Mutating a minibinder against a Tenacibaculum lipocalin-like protein

Burying a hydrophobic side chain can stabilize a complex, while burying a charge without a partner is costly. The site on this target, a lipocalin-like domain-containing protein from Tenacibaculum, posed both problems, because its strands mixed aromatic and aliphatic residues with numerous carboxylates. Every structure and binding outcome described here was computed, and none was measured.

Target sequence: MKNLLILCIAIITLGTSCSSNDEKNLDPLIGNWYKFSENKKEVNDCEKKTTLNFKENGDYSISLYEALTNGDCISDGMDTGKWANKGNNNYGIILAGDNFEVIQKITFGENSSSFTFTEKEEDGTTYTTTYKRK

Starting binder sequence: EKVPYRIFYPRGGFDSSRFSVEMSEEEQAEIVEEFFSNEEKVRKLLEKAPVEEEIVFKGVPLTVRFLLLADGKVKVRIIREDGKSAVVMVRLQ

Predicted starting complex, target first:
């Protein structure tokens, strides 16, 4: 009697499978990236240790580094999460343990060798960051 | 002898270290003000950086970590016992 449930599951499965798995054009975001510049000024060697990793399976990770006034370069921790292509050069990230998605528009450089994003601060100033492929 | 400072709340998704600690920006600012309330407190705090301070905020135990960055900004990480944290940047004016 309850064949509607089976039909709904089949329809959802077919649509999702066909659209997500039929053609593998590797997303240009996949890979390892290091922090290169902020507001078009190249960051120091310590800050270049800050890296992002985007895996084909949707895993995301970040390793943070900061240069201190005393000359030390220290790790400021690591985070993991999930990422997804949202279309129109928008990408979403959900960090592990969070219940919300952050969406960021990205501009890729030549041959996907870099990407750039821009954030607005509260006072209206813009903050532009560029990552380069490792 | 209040110290003029400005708080910045990073919102970038890709290289953001911001975690949800279920704490509003206003509550984060209250915590920062506890440490940046006057020149003497700020001087003592920054002489010890990198430093972690333990506090209890509205009944919740927190660790507040301070990094004095090479460009003079202070990175403030507010850390909950489960490891979730929020990050704000403080610039002395």
């Amino acid at each position: 009697m309850k064949n509607l449930l089976i039909l709904c599951i089949a329809i959802i499965t077919l649509g999702t499978s066909c659209s997500s798995n039929d053609e593998k054009n590797l997303d240009p975001l996949i890979g390892n990236w290091y922090k290169f510049s902020e507001n078009k000024k190249e960051v120091n060697d310590c800050e270049k240790k800050t890296t992002l990793n985007f895996k084909e399976n949707g895993d995301y990770s970040i390793s943070l580094y900061e240069a201190l006034t005393n000359g030390d370069c220290i790790s400021d921790g690591m985070d993991t999460g999930k990422w997804a292509n949202k279309g129109n050069n928008n990408y979403g990230i959900i960090l592990a343990g969070d219940n919300f998605e952050v969406i960021q528009k990205i501009t890729f450089g030549e041959n996907s060798s870099s990407f750039t994003f821009t954030e607005k601060e509260e006072d209206g100033t813009t903050y532009t960051t560029t990552y380069k492929r490792k | 002898e209040k110290v003029p400072y400005r708080i910045f709340y990073p919102r970038g998704g890709f290289d953001s270290s911001r975690f949800s600690v279920e704490m509003s920006e206003e509550e984060q600012a209250e915590i920062v003000e506890e440490f940046f309330s006057n020149e003497e407190k700020v001087r003592k705090l920054l002489e010890k950086a990198p430093v972690e301070e333990e506090i209890v905020f509205k009944g919740v135990p927190l660790t507040v970590r301070f990094l004095l960055l090479a460009d003079g900004k202070v990175k403030v990480r507010i850390i909950r016992e489960d490891g979730k944290s929020a990050v704000v940047m403080v610039r002395l004016q």

In the 93-residue starting binder, a loop placed Phe14 among the target's Phe54, Ile93 and Phe115. The binder's third strand ran along target residues 66 to 69, and its Arg65, Lys75 and Arg77 formed salt bridges with the target's Asp76. Each step mutated the best design so far and was compared with it.

The first step, G12A+L67Y, was strongly disfavored by the calculation. In the binder's loop, Ala12 rested against the target's Val102, which glycine had only brushed. On the third strand, Leu67 had lain across the target's Glu66, Leu68, Ile74 and Asp76, whereas Tyr67 kept only the latter pair and hydrogen-bonded to Asp76. The ring may have fitted poorly, or the loop may have needed glycine's flexibility.

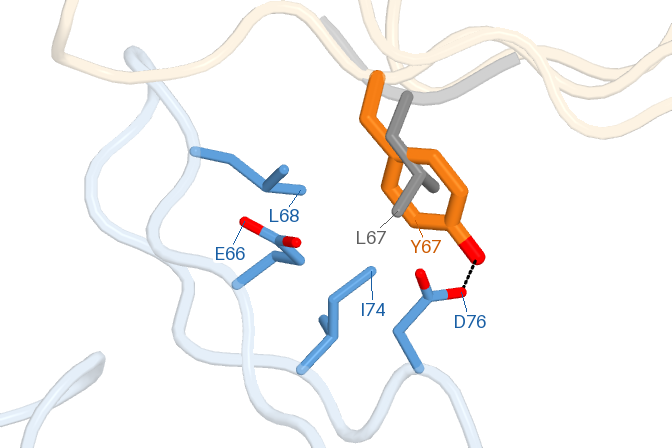
L67Y near the target's Glu66, Leu68, Ile74 and Asp76, with the old side chain gray, the new one orange and target residues blue. Dashes in these pictures mark polar contacts in a single prediction; some don't hold up in repeat predictions, and the text doesn't count them.

G13L+F14L+F19L left the calculation essentially unmoved. Within the binder's loop, Leu13 reached the target's Ile93 and Val102. Leu14 kept Phe54, Ile93 and Phe115, trading other neighbors for Leu52 and Phe117, while position 19 stayed peripheral. The pocket apparently accepted an aliphatic side chain, but the starting design was retained.

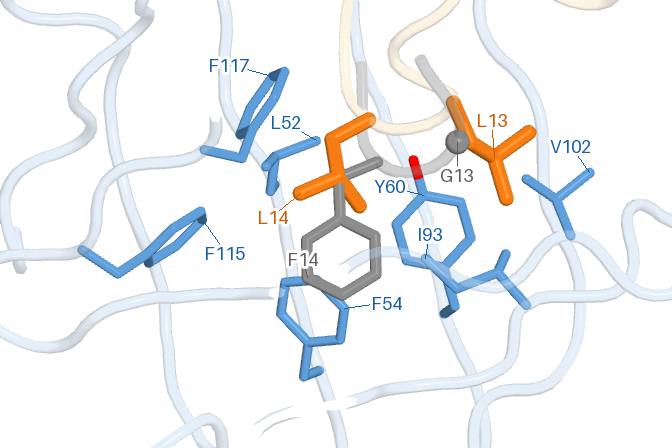
F14L and G13L among the target's Leu52, Phe54, Tyr60, Ile93, Val102, Phe115 and Phe117.

With F19A+K58E, the result was again about level, and neither mutation was kept. The binder's Phe19 had only grazed the target's Leu95, Ala96 and Asp98, so alanine had little to lose. Loop position 58 made no lasting contact with either charge.

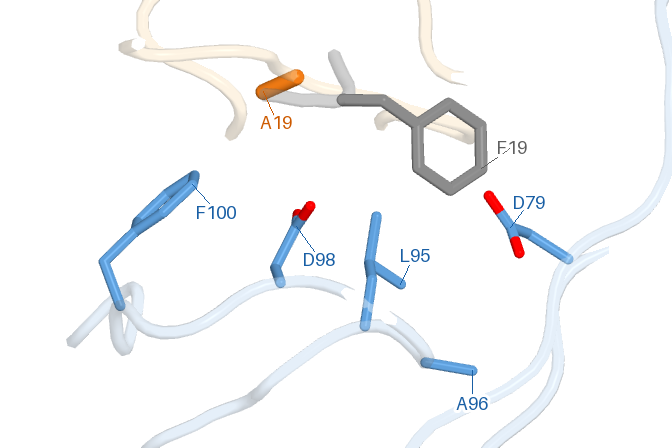
F19A beside the target's Leu95, Ala96, Asp98 and Phe100.

R11H was neither favored nor disfavored, and was set aside. The binder's Arg11 had skimmed the target's Val102 and Glu119, and histidine was similarly loose near Glu119, Lys120 and Glu121. Arginine had no salt bridge to forfeit in this design.

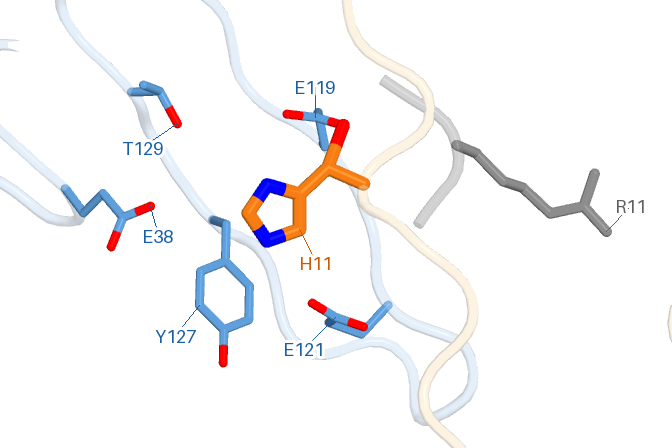
R11H with the target's Glu119, Glu121 and Tyr127.

The calculation heavily disfavored L69Y. On the binder's third strand, Leu69 had leaned against the target's Glu66, but tyrosine met Tyr127 instead. The binder's Leu68 lost its backbone hydrogen bond to the target's Thr69, and its Leu67 lost the target's Leu68 and Ile74. The larger ring seemed to have pulled the strand out of place.

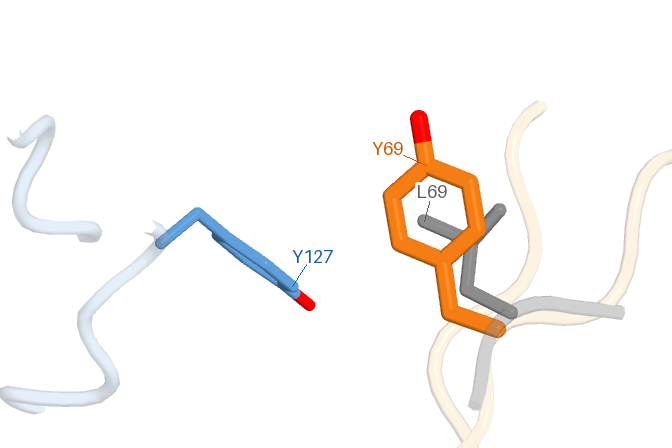
L69Y and the target's Tyr127, with the old binder superimposed on the new pose.

F14I+L68Y+K84S came out about even and was not adopted. The binder's Ile14 still reached the target's Phe54, Ile93 and Phe115. Tyr68 preserved the backbone hydrogen bond to the target's Thr69, an interaction that needs no particular side chain. On the fifth strand, Ser84 gave up lysine's hydrogen bond to the target's Gly97 backbone, with no evident net cost.

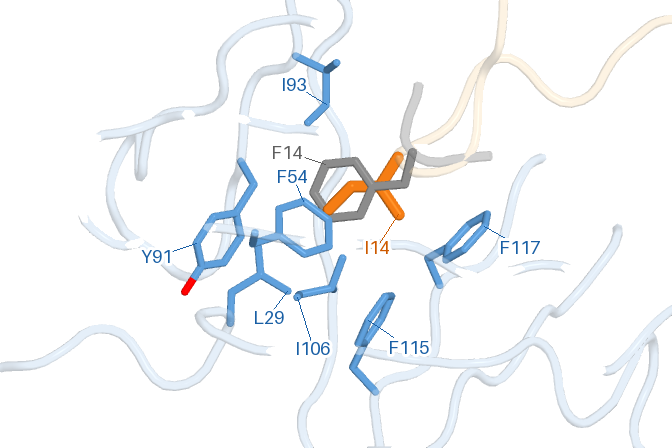
F14I among the target's Phe54, Ile93, Phe115 and Phe117.

G13I also made no appreciable difference and was dropped. Where glycine had hardly engaged, the binder's Ile13 touched the target's Ile93 and Val102 and made a backbone hydrogen bond to Tyr60. Its neighbor Phe14 gained the target's Phe117 but lost Leu29 and Tyr91, so gains and losses may have canceled.

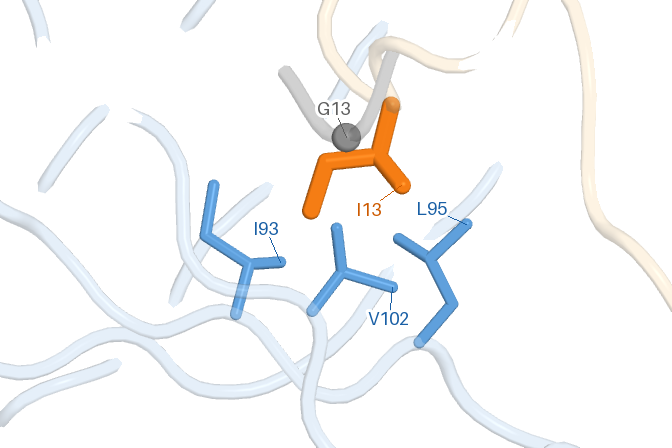
G13I beside the target's Ile93, Leu95 and Val102.

L68Q+L69P was sharply disfavored, and the complex could no longer be placed reliably. These binder positions had held the target's Thr69 and Glu66. Proline lacks an amide hydrogen and restricts the backbone, so it plausibly disturbed the strand, although glutamine's share was not isolated.

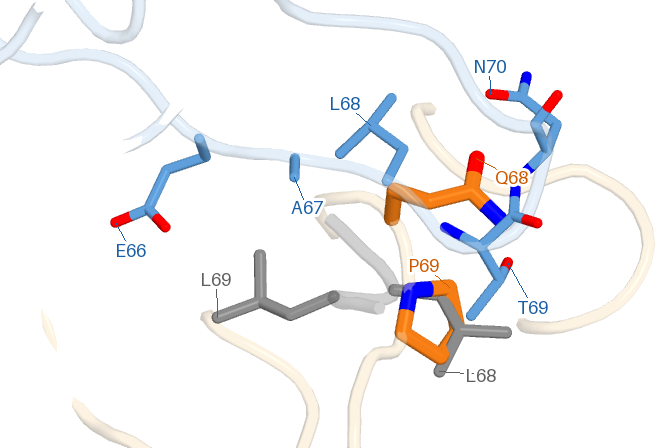
L68Q+L69P overlaid on the earlier design's pose, beside target residues Glu66 through Asn70.

F8Y+S16P+A70S was favored by the calculation and became the best design so far. The binder's Tyr8 stayed against the target's Glu121, and Ser70 kept alanine's backbone hydrogen bond to the target's Ala67. The clearest change was in the binder's loop, where Ser16 had scarcely reached the target but Pro16 nestled against Ile93, Leu95 and Val102. Proline could have added nonpolar contact and stiffened the loop, but the credit belonged to the combination.

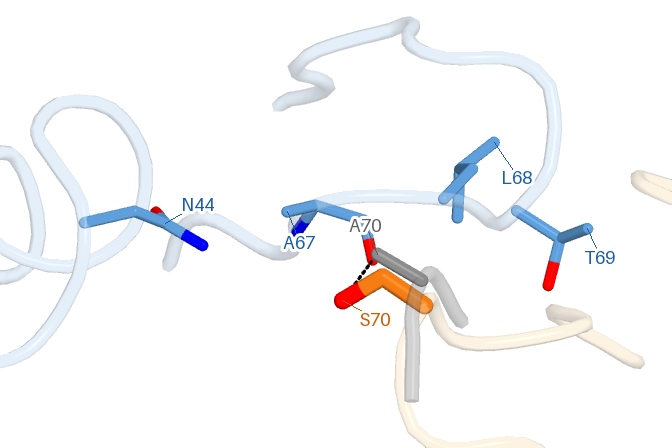
A70S near the target's Asn44, Ala67, Leu68 and Thr69.

K75Y proved strongly disfavored. From the binder's fourth strand, Lys75 had formed salt bridges with the target's Glu66 and Asp76. Tyrosine touched both and hydrogen-bonded to Asp76, but a neutral hydroxyl was probably a poor substitute for a positive charge between carboxylates.

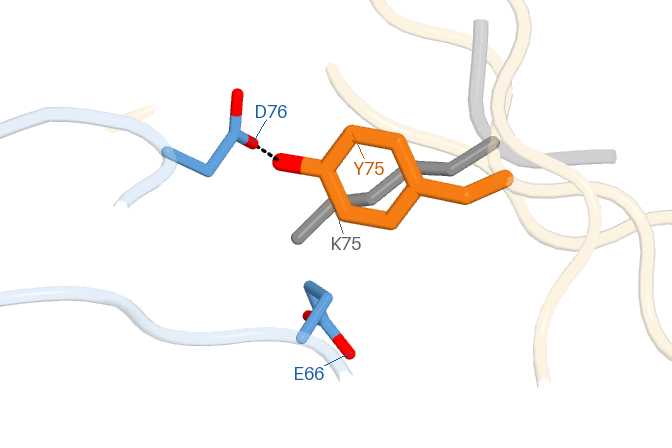
K75Y with the target's Glu66 and Asp76.

The calculation disfavored R18H+V21L+R65M. In the binder's loop, His18 lost arginine's salt bridge to the target's Glu119, and Leu21 lost valine's contact with Phe100. On the third strand, Met65 could not replace the salt bridge to the target's Asp76. Any of these losses could have contributed.

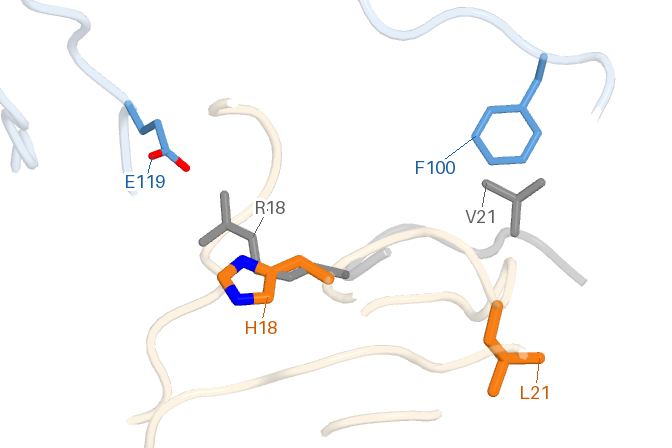
R18H and V21L near the target's Phe100 and Glu119.

Y8H was treated much like its parent, so tyrosine stayed. On the binder's first strand, histidine maintained the contact with the target's Glu121 and added a hydrogen bond. Such a bond may gain little when water can satisfy the same groups.

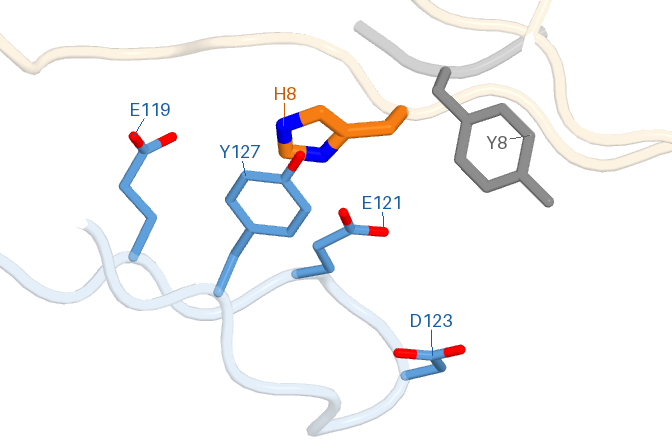
Y8H with the target's Glu119, Glu121, Asp123 and Tyr127.

E25D+L69E was severely disfavored, leaving no trustworthy arrangement of the complex. The binder's Glu25, in the first helix, had sat near the target's Glu122, and aspartate kept that like charge. Glu69 introduced a carboxylate where leucine had touched the target's Glu66, making repulsion there the likelier explanation.

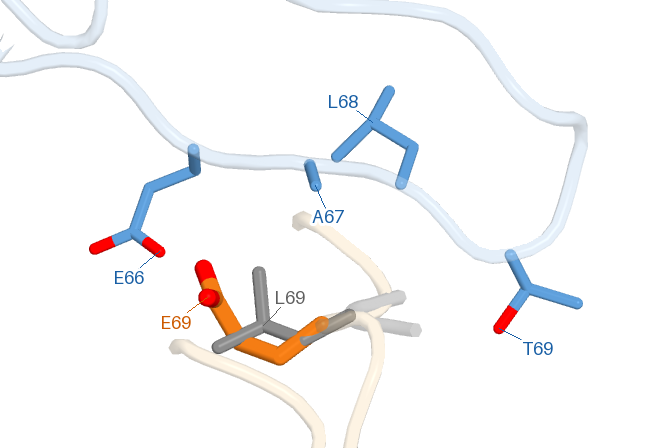
L69E overlaid on the earlier design's pose, beside the target's Glu66, Ala67, Leu68 and Thr69.

S17W+L69T was disfavored too, though less severely. In the binder's loop, Trp17 found no stable partner, and Pro16 lost the target's Leu95. The binder's Thr69 only brushed the target's Glu66, perhaps being too short to reproduce leucine's fit.

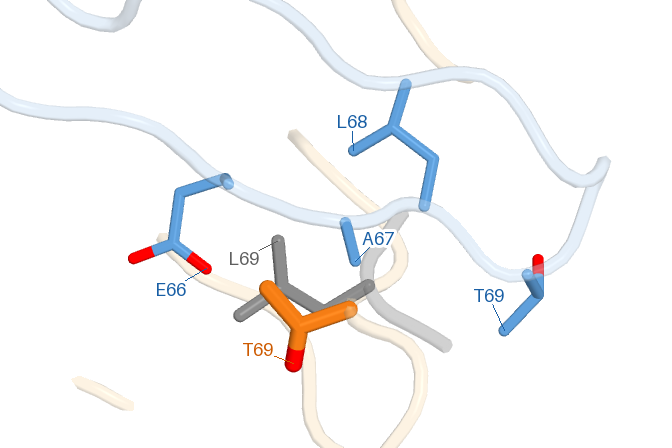
L69T beside the target's Glu66, Ala67, Leu68 and Thr69.

The calculation favored F14M, which was carried forward. Methionine retained the target's Leu52, Phe54, Ile93, Gln104, Phe115 and Phe117 and the backbone hydrogen bond to Tyr60, while releasing Tyr91 and Ile106. Nearby, the binder's Pro16 gained the target's Tyr60, and its Phe19 gained Phe100. Leucine and isoleucine had been neutral here in earlier combinations, so methionine's flexible, unbranched chain may have let the loop settle better.

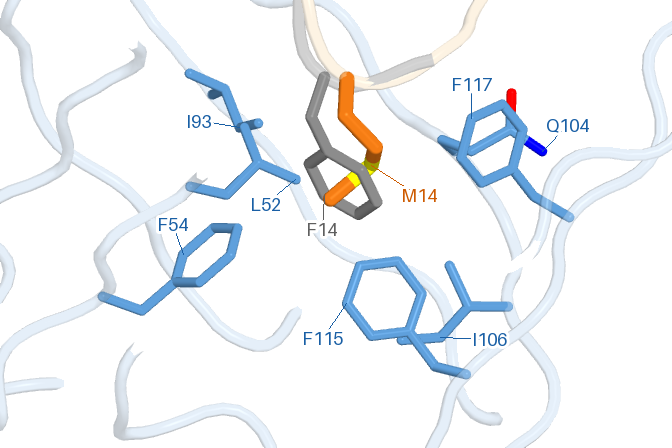
F14M among the target's Leu52, Phe54, Ile93, Gln104, Phe115 and Phe117.

E34S+P50L was favored and became the best design so far. Position 34, in the binder's first helix, stayed clear of the target. On the second strand, Leu50 touched the target's Leu68 as proline had. The binder's Ala49 now joined that contact, its Lys48 made a backbone hydrogen bond to the target's Asn70, and its Ser20 hydrogen-bonded to Asp98. Removing proline may have freed this segment to move closer, though neither mutation was tested alone.

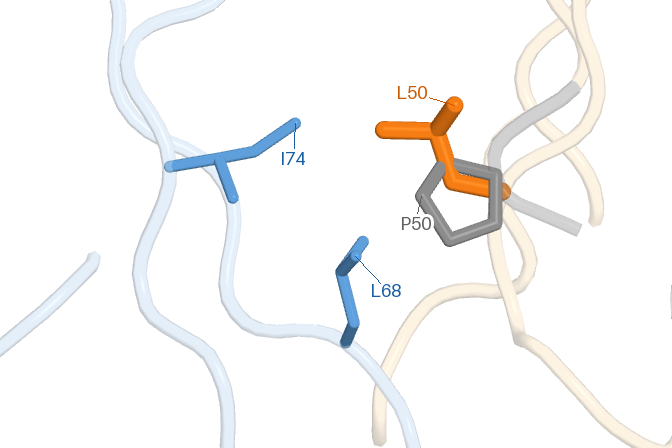
P50L beside the target's Leu68 and Ile74.

Y8R+R11E was disfavored by the calculation and discarded. The binder's Arg8 still lay against the target's Glu121, without forming a salt bridge. Arg11 had by now acquired a salt bridge to the target's Glu122, which Glu11 lost. An added negative charge probably suited this acidic patch poorly.

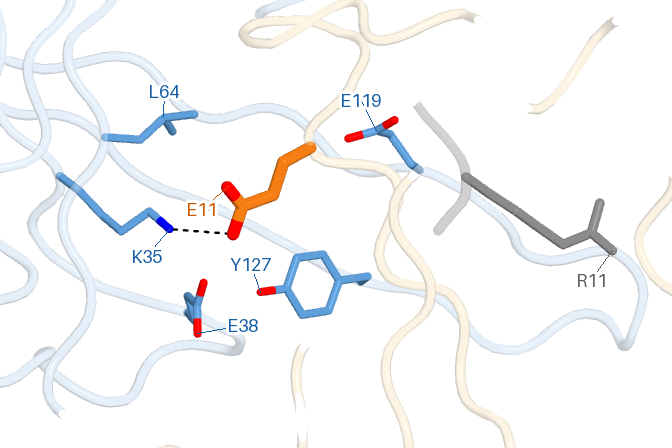
R11E near the target's Glu38, Glu119 and Tyr127, with the old binder superimposed on the new pose.

The best design overall carried F8Y+F14M+S16P+E34S+P50L+A70S. The calculation strongly favored it over the start and modelled its interface with confidence.

Final binder sequence: EKVPYRIYYPRGGMDPSRFSVEMSEEEQAEIVESFFSNEEKVRKLLEKALVEEEIVFKGVPLTVRFLLLSDGKVKVRIIREDGKSAVVMVRLQ

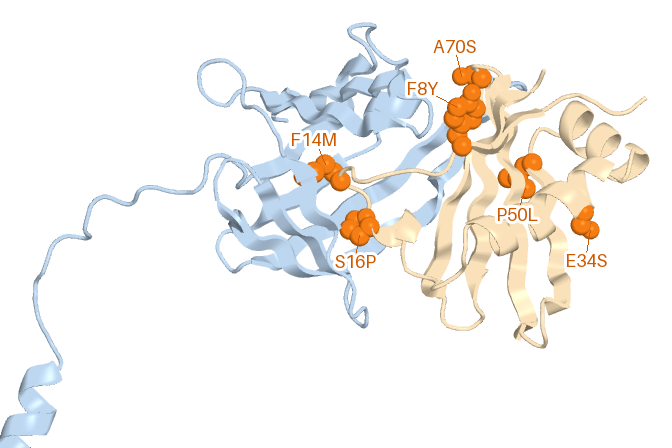
The final complex, with the target pale blue, the binder pale orange and side chains that differ from the start as orange spheres.

The predictions favored a hydrophobic binder loop, with flexible Met14 in the pocket around the target's Phe54, Ile93, Phe115 and Phe117, and Pro16, as part of a combination, beside Leu95 and Val102. They also favored an intact third strand, with leucines at binder positions 67 and 69, backbone hydrogen bonds from positions 68 and 70, and Leu50 nearby against the target's Leu68. Positive charge suited the acidic surroundings, most clearly the binder's Lys75 between the target's Glu66 and Asp76, and less certainly its Arg11, Arg18 and Arg65. The changes to avoid were replacing Leu69, trading salt bridges for neutral contacts, and bringing new carboxylates close to the target's own.